Our target is a 15-hydroxyprostaglandin dehydrogenase [NAD(+)]-like protein from Pomacea canaliculata: MRRDRGGRGGVIINVASRAGTHIYSFLPTYSASKHAVVGFTTSLAMGPDQRNHGVRWCCLCPDAIQTSAASNKDLTSHPELAKQYVQKHGAMPISQVVQAVMKLIRDPDNNCAILEVSHEKGARYLRRQVVDRDDVSDVEVVDTY

We begin with this 90-residue minibinder: MEERIERQLLDLAALLREVAEARAARGLPPDAPGSGFNVRLTPEELARYRERFDALEASAPPNLELRVDPILADPGEPEYDIFPTIVVRR

Let's walk around the site. The binder's first helix lies against a target helix running from Ile94 to Arg106. Its third strand pairs, backbone to backbone, with the target strand around Val11 and Ile13, and a long binder loop reaches toward the target's Leu27 and Tyr30.

All the structures here are computed, as is every verdict on whether binding rises, falls or holds; nothing is measured. Each candidate adds a mutation to the best design so far, which we'll call the baseline.

## Candidate 1: G36K

Gly36, in the binder's long loop, just grazes the target's Ile65 and Ile94. With lysine there, predicted engagement of the target wanes, so we keep the starting design.

The lysine leans against the target's Tyr30, while the binder's Pro33 loses touch with the target's Leu75. A long, charged side chain may be awkward to house so near hydrophobic groups.

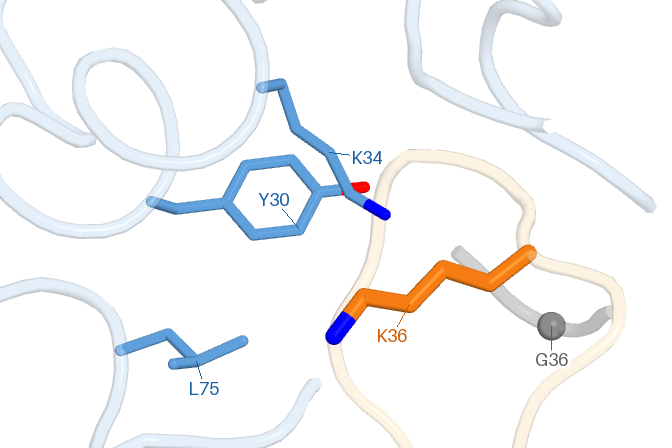
G36K beside the target's Tyr30, Lys34 and Leu75, with the old binder overlaid on the new pose; close-ups show the old residue gray, the new orange and target residues blue. In every panel, a dashed line is a polar contact in that particular model; only those that persist from model to model count as bonds in the text.

## Candidate 2: F83S

On the binder's third strand, Phe83 rests against the target's Lys34. For F83S, predicted binding is higher, and this becomes our baseline.

The serine forms a hydrogen bond with Lys34, and a small hydroxyl group plausibly suits that charged neighbor better than a bulky ring. Contacts also shift elsewhere, with the binder's Ala32 reaching the target's Leu27, so the gain may not be purely local.

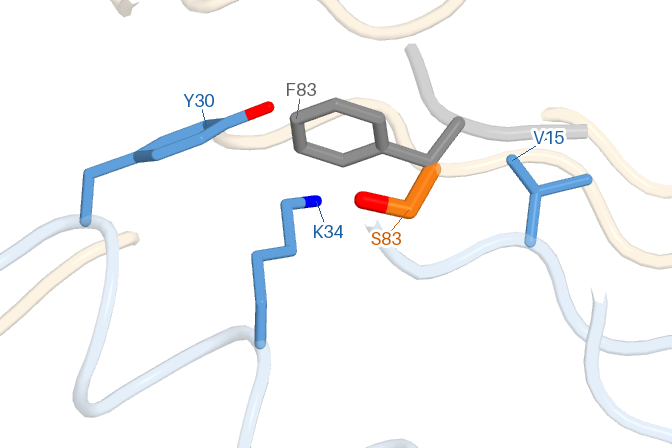
F83S with the target's Val15, Tyr30 and Lys34.

## Candidate 3: I86V

Farther along that strand, the binder's Ile86 pairs its backbone with the target's Ile13 and sets its side chain against Val101. The I86V variant ties with the baseline on predicted affinity, and we leave it behind.

Valine, one carbon shorter, no longer reaches Val101 but keeps the pairing. That suggests the backbone matters more here than the extra reach.

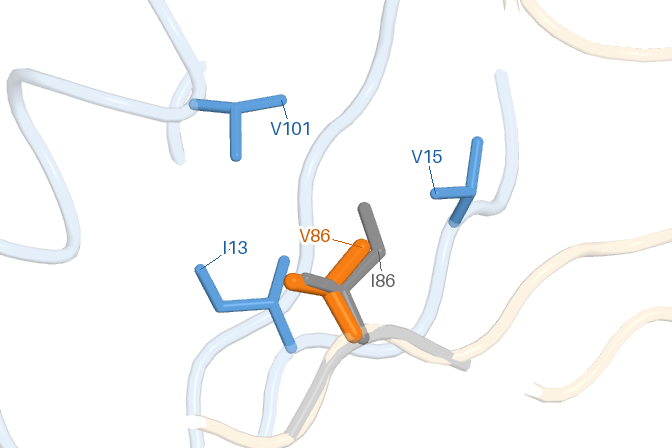
I86V with the target's Ile13, Val15 and Val101.

## Candidate 4: R90Q

The binder's last residue, Arg90, touches the target's Arg8 and bonds to Gly9 through its backbone, with the like charges of the target's Arg3 and Arg56 close by. The likely effect of R90Q is that binding gets neither stronger nor weaker, so the baseline stands.

Glutamine removes the charge, keeps the backbone bond and touches the target's Gly9 and Gly10. Perhaps repulsion costs little at a chain end, where water can screen it.

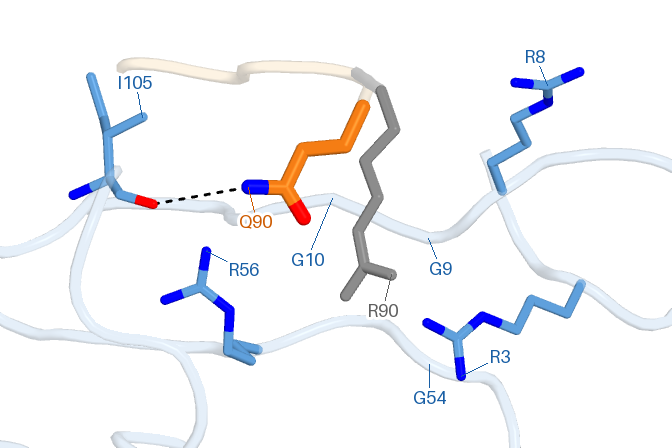
R90Q with target residues including Arg3, Arg8, Gly9, Gly10 and Arg56.

## Candidate 5: R90H

Now the same binder arginine, lying along the target's Arg8 and Gly9, becomes histidine. Modelled engagement of the target persists unchanged, and we keep arginine.

Histidine retains the bond to Gly9 and adds a backbone hydrogen bond involving Arg8. The Gly9 bond is common to all three residues we've seen here, which may explain the tolerance.

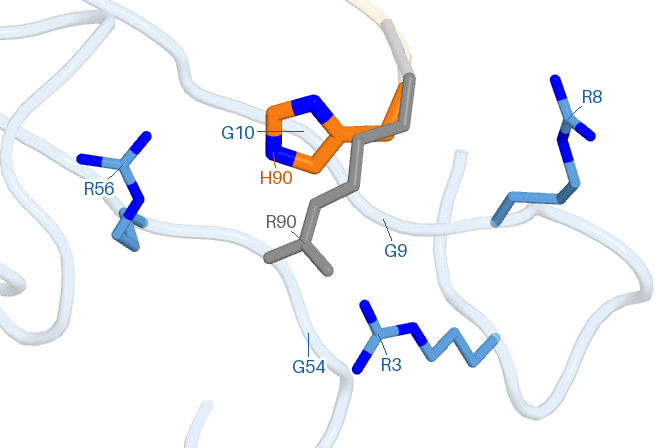
R90H with target residues including Arg3, Arg8, Gly9, Gly10 and Arg56.

## Candidate 6: P30A

Back in the binder's long loop, Pro30 touches the target's Ser77 in the current baseline. For P30A, computed binding is steady, and the mutation is set aside.

Alanine finds no lasting partner on the target. It appears that neither proline's contact nor its rigidity is essential, although new contacts elsewhere could be compensating.

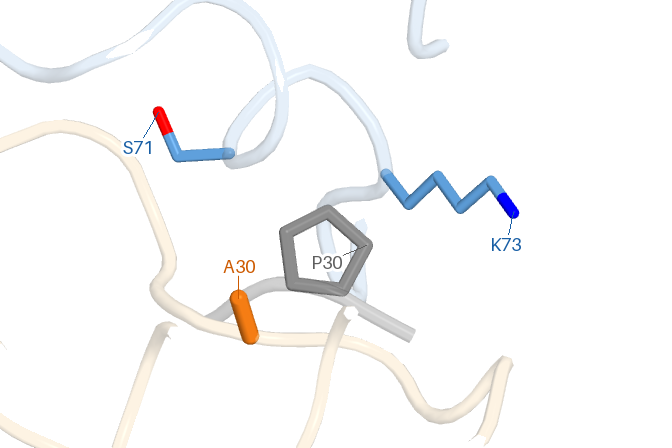
P30A near the target's Ser71 and Lys73, with the old binder overlaid on the new pose.

## Candidate 7: E6N

On the binder's first helix, Glu6 hydrogen-bonds to the target's Gln99 and lies against Met102. Compared with the baseline, E6N loses on predicted affinity, so glutamate stays.

The shorter asparagine gives up both partners and touches the target's Val98 instead. Its polar amide may be a poor match for that hydrophobic neighbor, though this is only an inference.

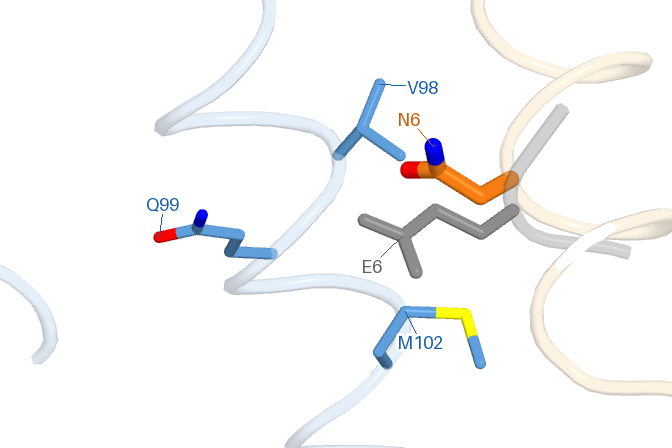
E6N with the target's Val98, Gln99 and Met102.

## Candidate 8: E6V

Next, valine replaces the binder's Glu6, the partner of the target's Gln99 and Met102. Binding is expected to get neither stronger nor weaker, and the baseline holds.

Valine cannot make the hydrogen bond, but it nestles against the target's Val98 and Met102. Nonpolar contact may make up for the missing polar one.

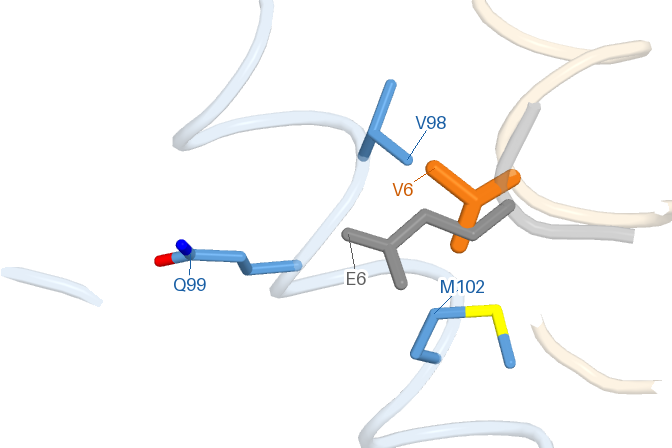
E6V with the target's Val98, Gln99 and Met102.

## Candidate 9: T85L

Thr85, on the binder's third strand, hydrogen-bonds to the target's Asn14. With T85L, predicted engagement of the target stays as it is, and we keep threonine.

Leucine only skims the target's Ile12, Ile13 and Asn14, and the binder's neighboring Pro84 loses its backbone bond to the target's Val15. Meanwhile the binder's Gly34 gains one with the target's Ile65, so losses and gains may cancel.

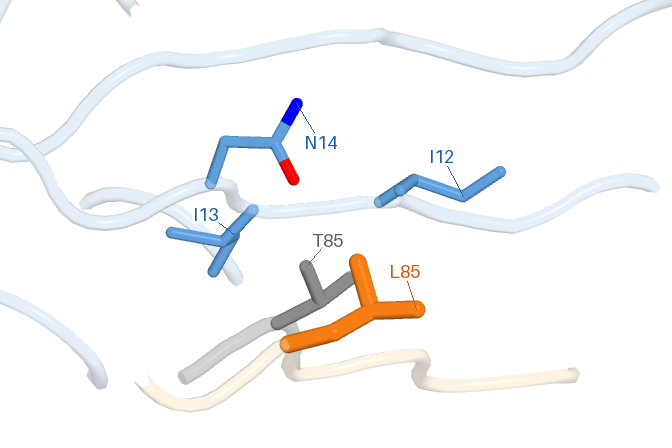
T85L with the target's Ile12, Ile13 and Asn14.

## Candidate 10: L9M

Leu9 projects from the binder's first helix onto the target's Val98 and Val101. For L9M, modelled binding holds steady, so leucine remains.

Methionine meets the same valines. This is what we'd expect of a hydrophobic patch that accepts nonpolar side chains of similar size, whether branched or not.

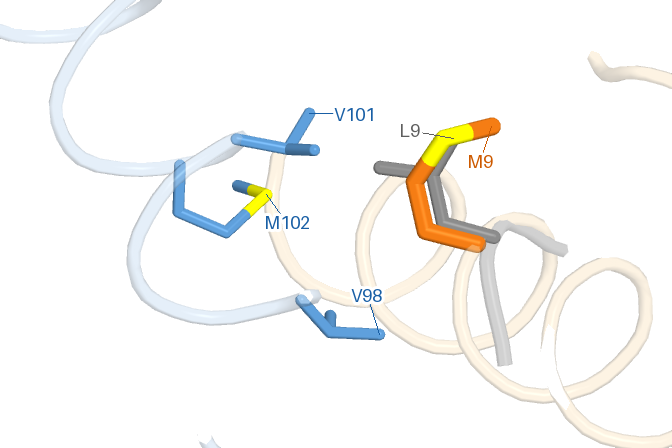
L9M with the target's Val98, Val101 and Met102.

## Candidate 11: A24R

Late in the binder's first helix, Ala24 makes only glancing contact with the target's Leu75. Against the baseline, A24R ties on predicted affinity and is not carried forward.

For all its length, arginine merely brushes the target's Ser68 and forms no salt bridge. We are probably at the rim of the interface, where a side chain can escape into water.

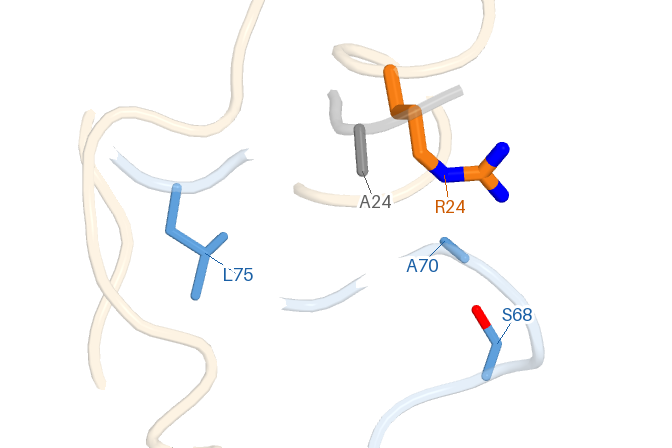
A24R with the target's Ser68, Ala70 and Leu75.

## Candidate 12: V88W

The binder's Val88 pairs its backbone with the target's Val11, and its side chain touches both Val11 and Ile105. The likely effect of V88W is no real change in binding, so we keep valine.

Tryptophan preserves those contacts and extends to the target's Gly10. There seems to be room for a large ring, but little reward for supplying one.

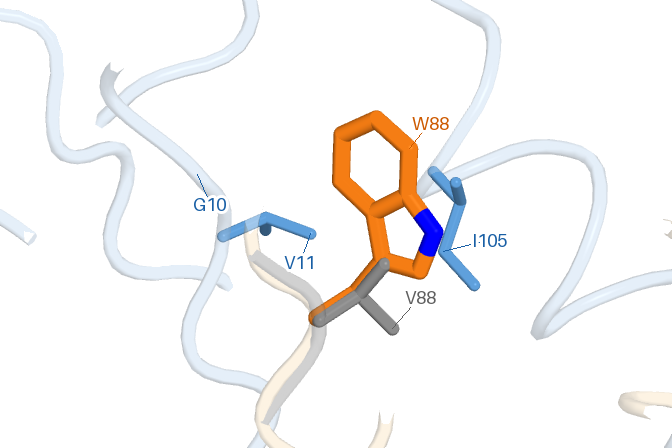
V88W with the target's Gly10, Val11 and Ile105.

## Candidate 13: E6S

We return to the binder's Glu6, with its bond to the target's Gln99 and its contact with Met102, and try serine. Computed engagement of the target is essentially unchanged, and the baseline stays.

Serine hardly reaches the target's Val98 or Met102, and the binder's pose shifts. Since both serine and valine do without the Gln99 bond, its loss alone cannot explain the asparagine result.

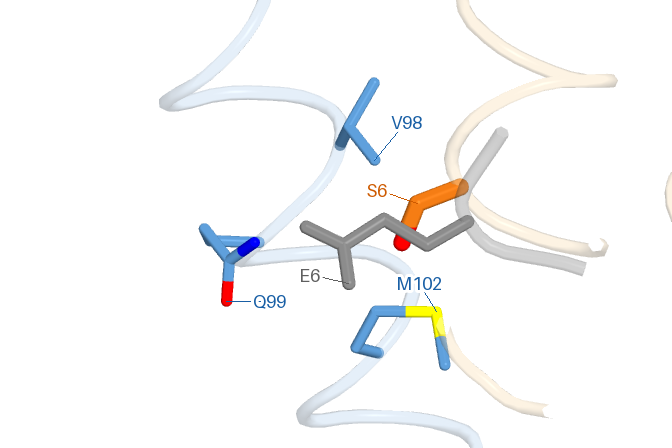
E6S with the target's Val98, Gln99 and Met102.

## Candidate 14: L16F

Leu16 sits in the binder's first helix and has no persistent contact with the target. For L16F, predicted binding is higher, and our baseline now carries both F83S and L16F.

Phenylalanine has no persistent target contact either, and the target's Lys34 actually loses its bonds to the binder's Asp81 and Ser83. The contacts don't explain this gain. The larger ring might improve packing within the binder, but that is conjecture.

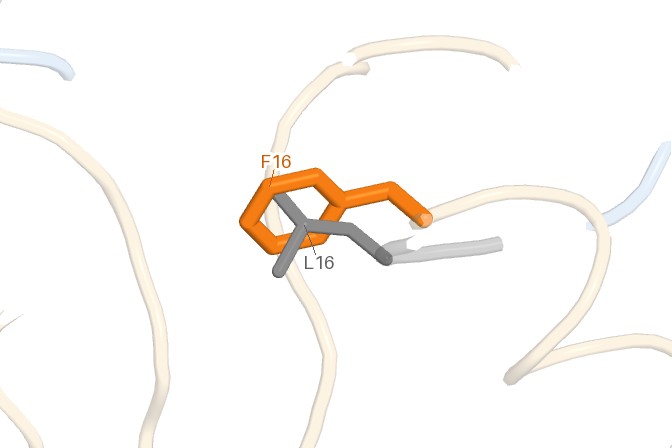
L16F, with no target residue close enough to be drawn.

## Candidate 15: A13Q

About one helical turn earlier, the binder's Ala13 sits against the target's Ile94. Compared with the new baseline, A13Q loses heavily on predicted affinity, and we discard it.

Glutamine still touches Ile94 and even hydrogen-bonds to its backbone. But the binder's Leu10 and Glu21 lose their contacts with the target's Ser95 and Thr67, respectively. A larger, polar side chain probably crowds a spot where the helices sit close.

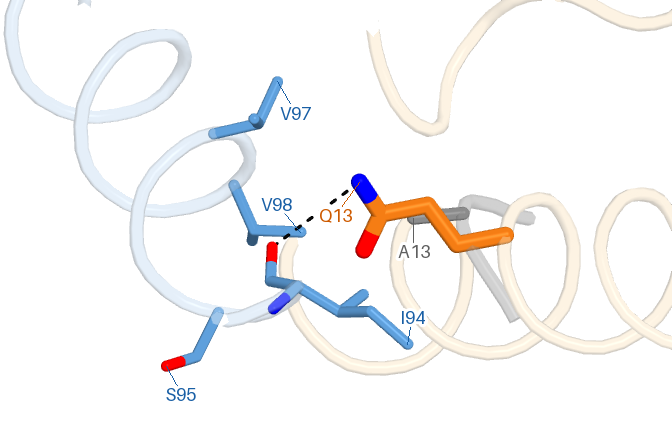
A13Q with the target's Ile94, Ser95, Val97 and Val98.

## Candidate 16: E6V

We revisit E6V, now with the binder's Phe16 present and its Glu6 still meeting the target's Gln99 and Met102. This time the likely effect is that binding gets weaker, so glutamate stays.

Valine touches the target's Val98 and Met102 just as before, so its own contacts don't explain the difference. Farther along the helix, the binder's Leu10, Arg17 and Glu21 each lose a contact. What a mutation costs can apparently depend on its background.

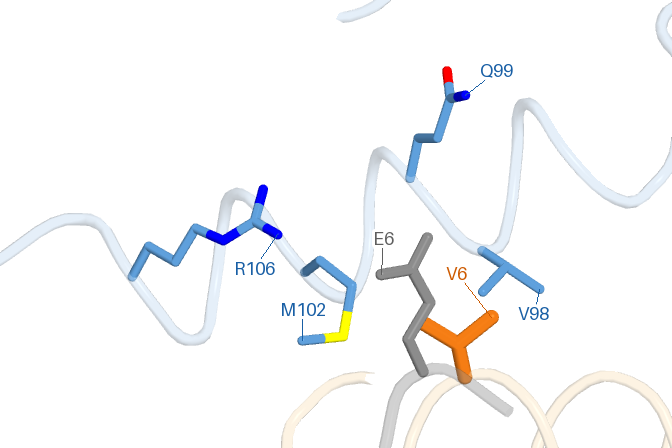
E6V with the target's Val98, Gln99, Met102 and Arg106.

## Candidate 17: A73D

In another binder loop, Ala73 lightly brushes the target's Thr29. With A73D, predicted engagement of the target persists unchanged, and we keep alanine.

Aspartate settles on no target residue. Its charge probably faces water, where it neither helps nor hinders.

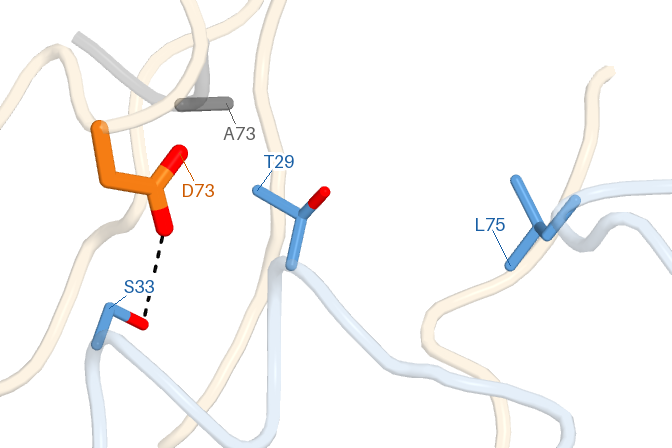
A73D with the target's Thr29, Ser33 and Leu75.

## Candidate 18: A24L

In this baseline, Ala24 on the binder's first helix has no regular partner on the target. For A24L, computed binding is steady, so the mutation is not adopted.

Leucine only grazes the target's Thr67. A charged and a hydrophobic replacement have now both made little difference, which fits a position on the periphery.

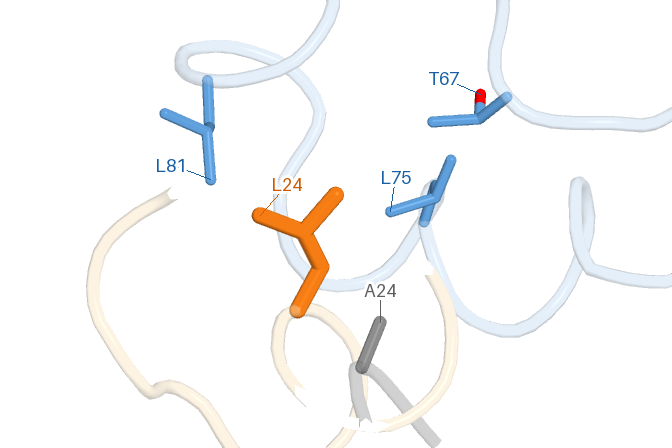
A24L with the target's Thr67, Leu75 and Leu81.

## Candidate 19: G36V

Gly36, in the binder's long loop, now lies loosely near the target's Val15, Pro62, Asp63, Ile65 and Val97. Against the baseline, G36V ties on predicted affinity, and glycine stays.

Valine settles against the target's Ile94 and Val97, while the binder's Leu10 and Glu21 each lose a contact, perhaps offsetting any gain. A compact nonpolar group seems to suit these surroundings better than lysine, though lysine's test is on an earlier baseline.

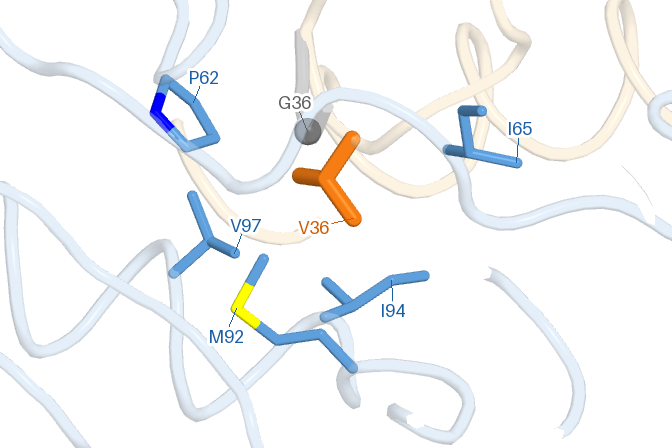
G36V with the target's Pro62, Ile65, Met92, Ile94 and Val97.

## The final design and its interface

The best design overall carries F83S and L16F. It is predicted to bind far better than the start, and its modelled interface is a confident one. Here is its sequence: MEERIERQLLDLAALFREVAEARAARGLPPDAPGSGFNVRLTPEELARYRERFDALEASAPPNLELRVDPILADPGEPEYDISPTIVVRR

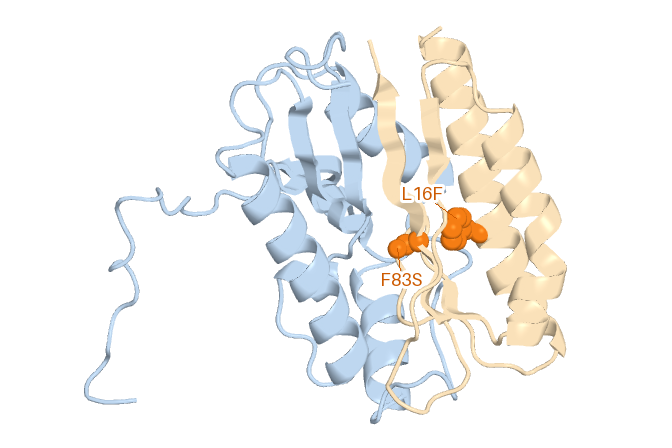
The whole final complex, with the target pale blue, the binder pale orange and the side chains that differ from the start as orange spheres.

So what does this target want? Along its helix, the predictions favor nonpolar partners: leucine or methionine at binder position 9 for the target's Val98 and Val101, and a small alanine at position 13 against Ile94. The binder's Leu10 and Phe37 add hydrophobic contact and its Glu2 forms a salt bridge with the target's Arg106, though none of these is tested by mutation. Glutamate is the safest choice at binder position 6, facing the target's Gln99 and Met102.

Along the target's strand, the predictions favor keeping the backbone pairing, with binder positions 84, 86, 88 and 90 meeting the target's Val15, Ile13, Val11 and Gly9. Side chains have some latitude here: isoleucine or valine at 86, valine or tryptophan at 88, and charged or neutral at 90.

They also favor serine over phenylalanine at binder position 83, although its bond to the target's Lys34 is absent from the final model, and phenylalanine over leucine at 16, although it makes no direct, lasting contact. The changes tried at binder positions 24, 30 and 73 offer little. The ones to avoid, by these predictions, are lysine at 36, asparagine at 6, valine at 6 once Phe16 is present and, above all, glutamine at 13, where a new hydrogen bond seems a poor trade for a close fit.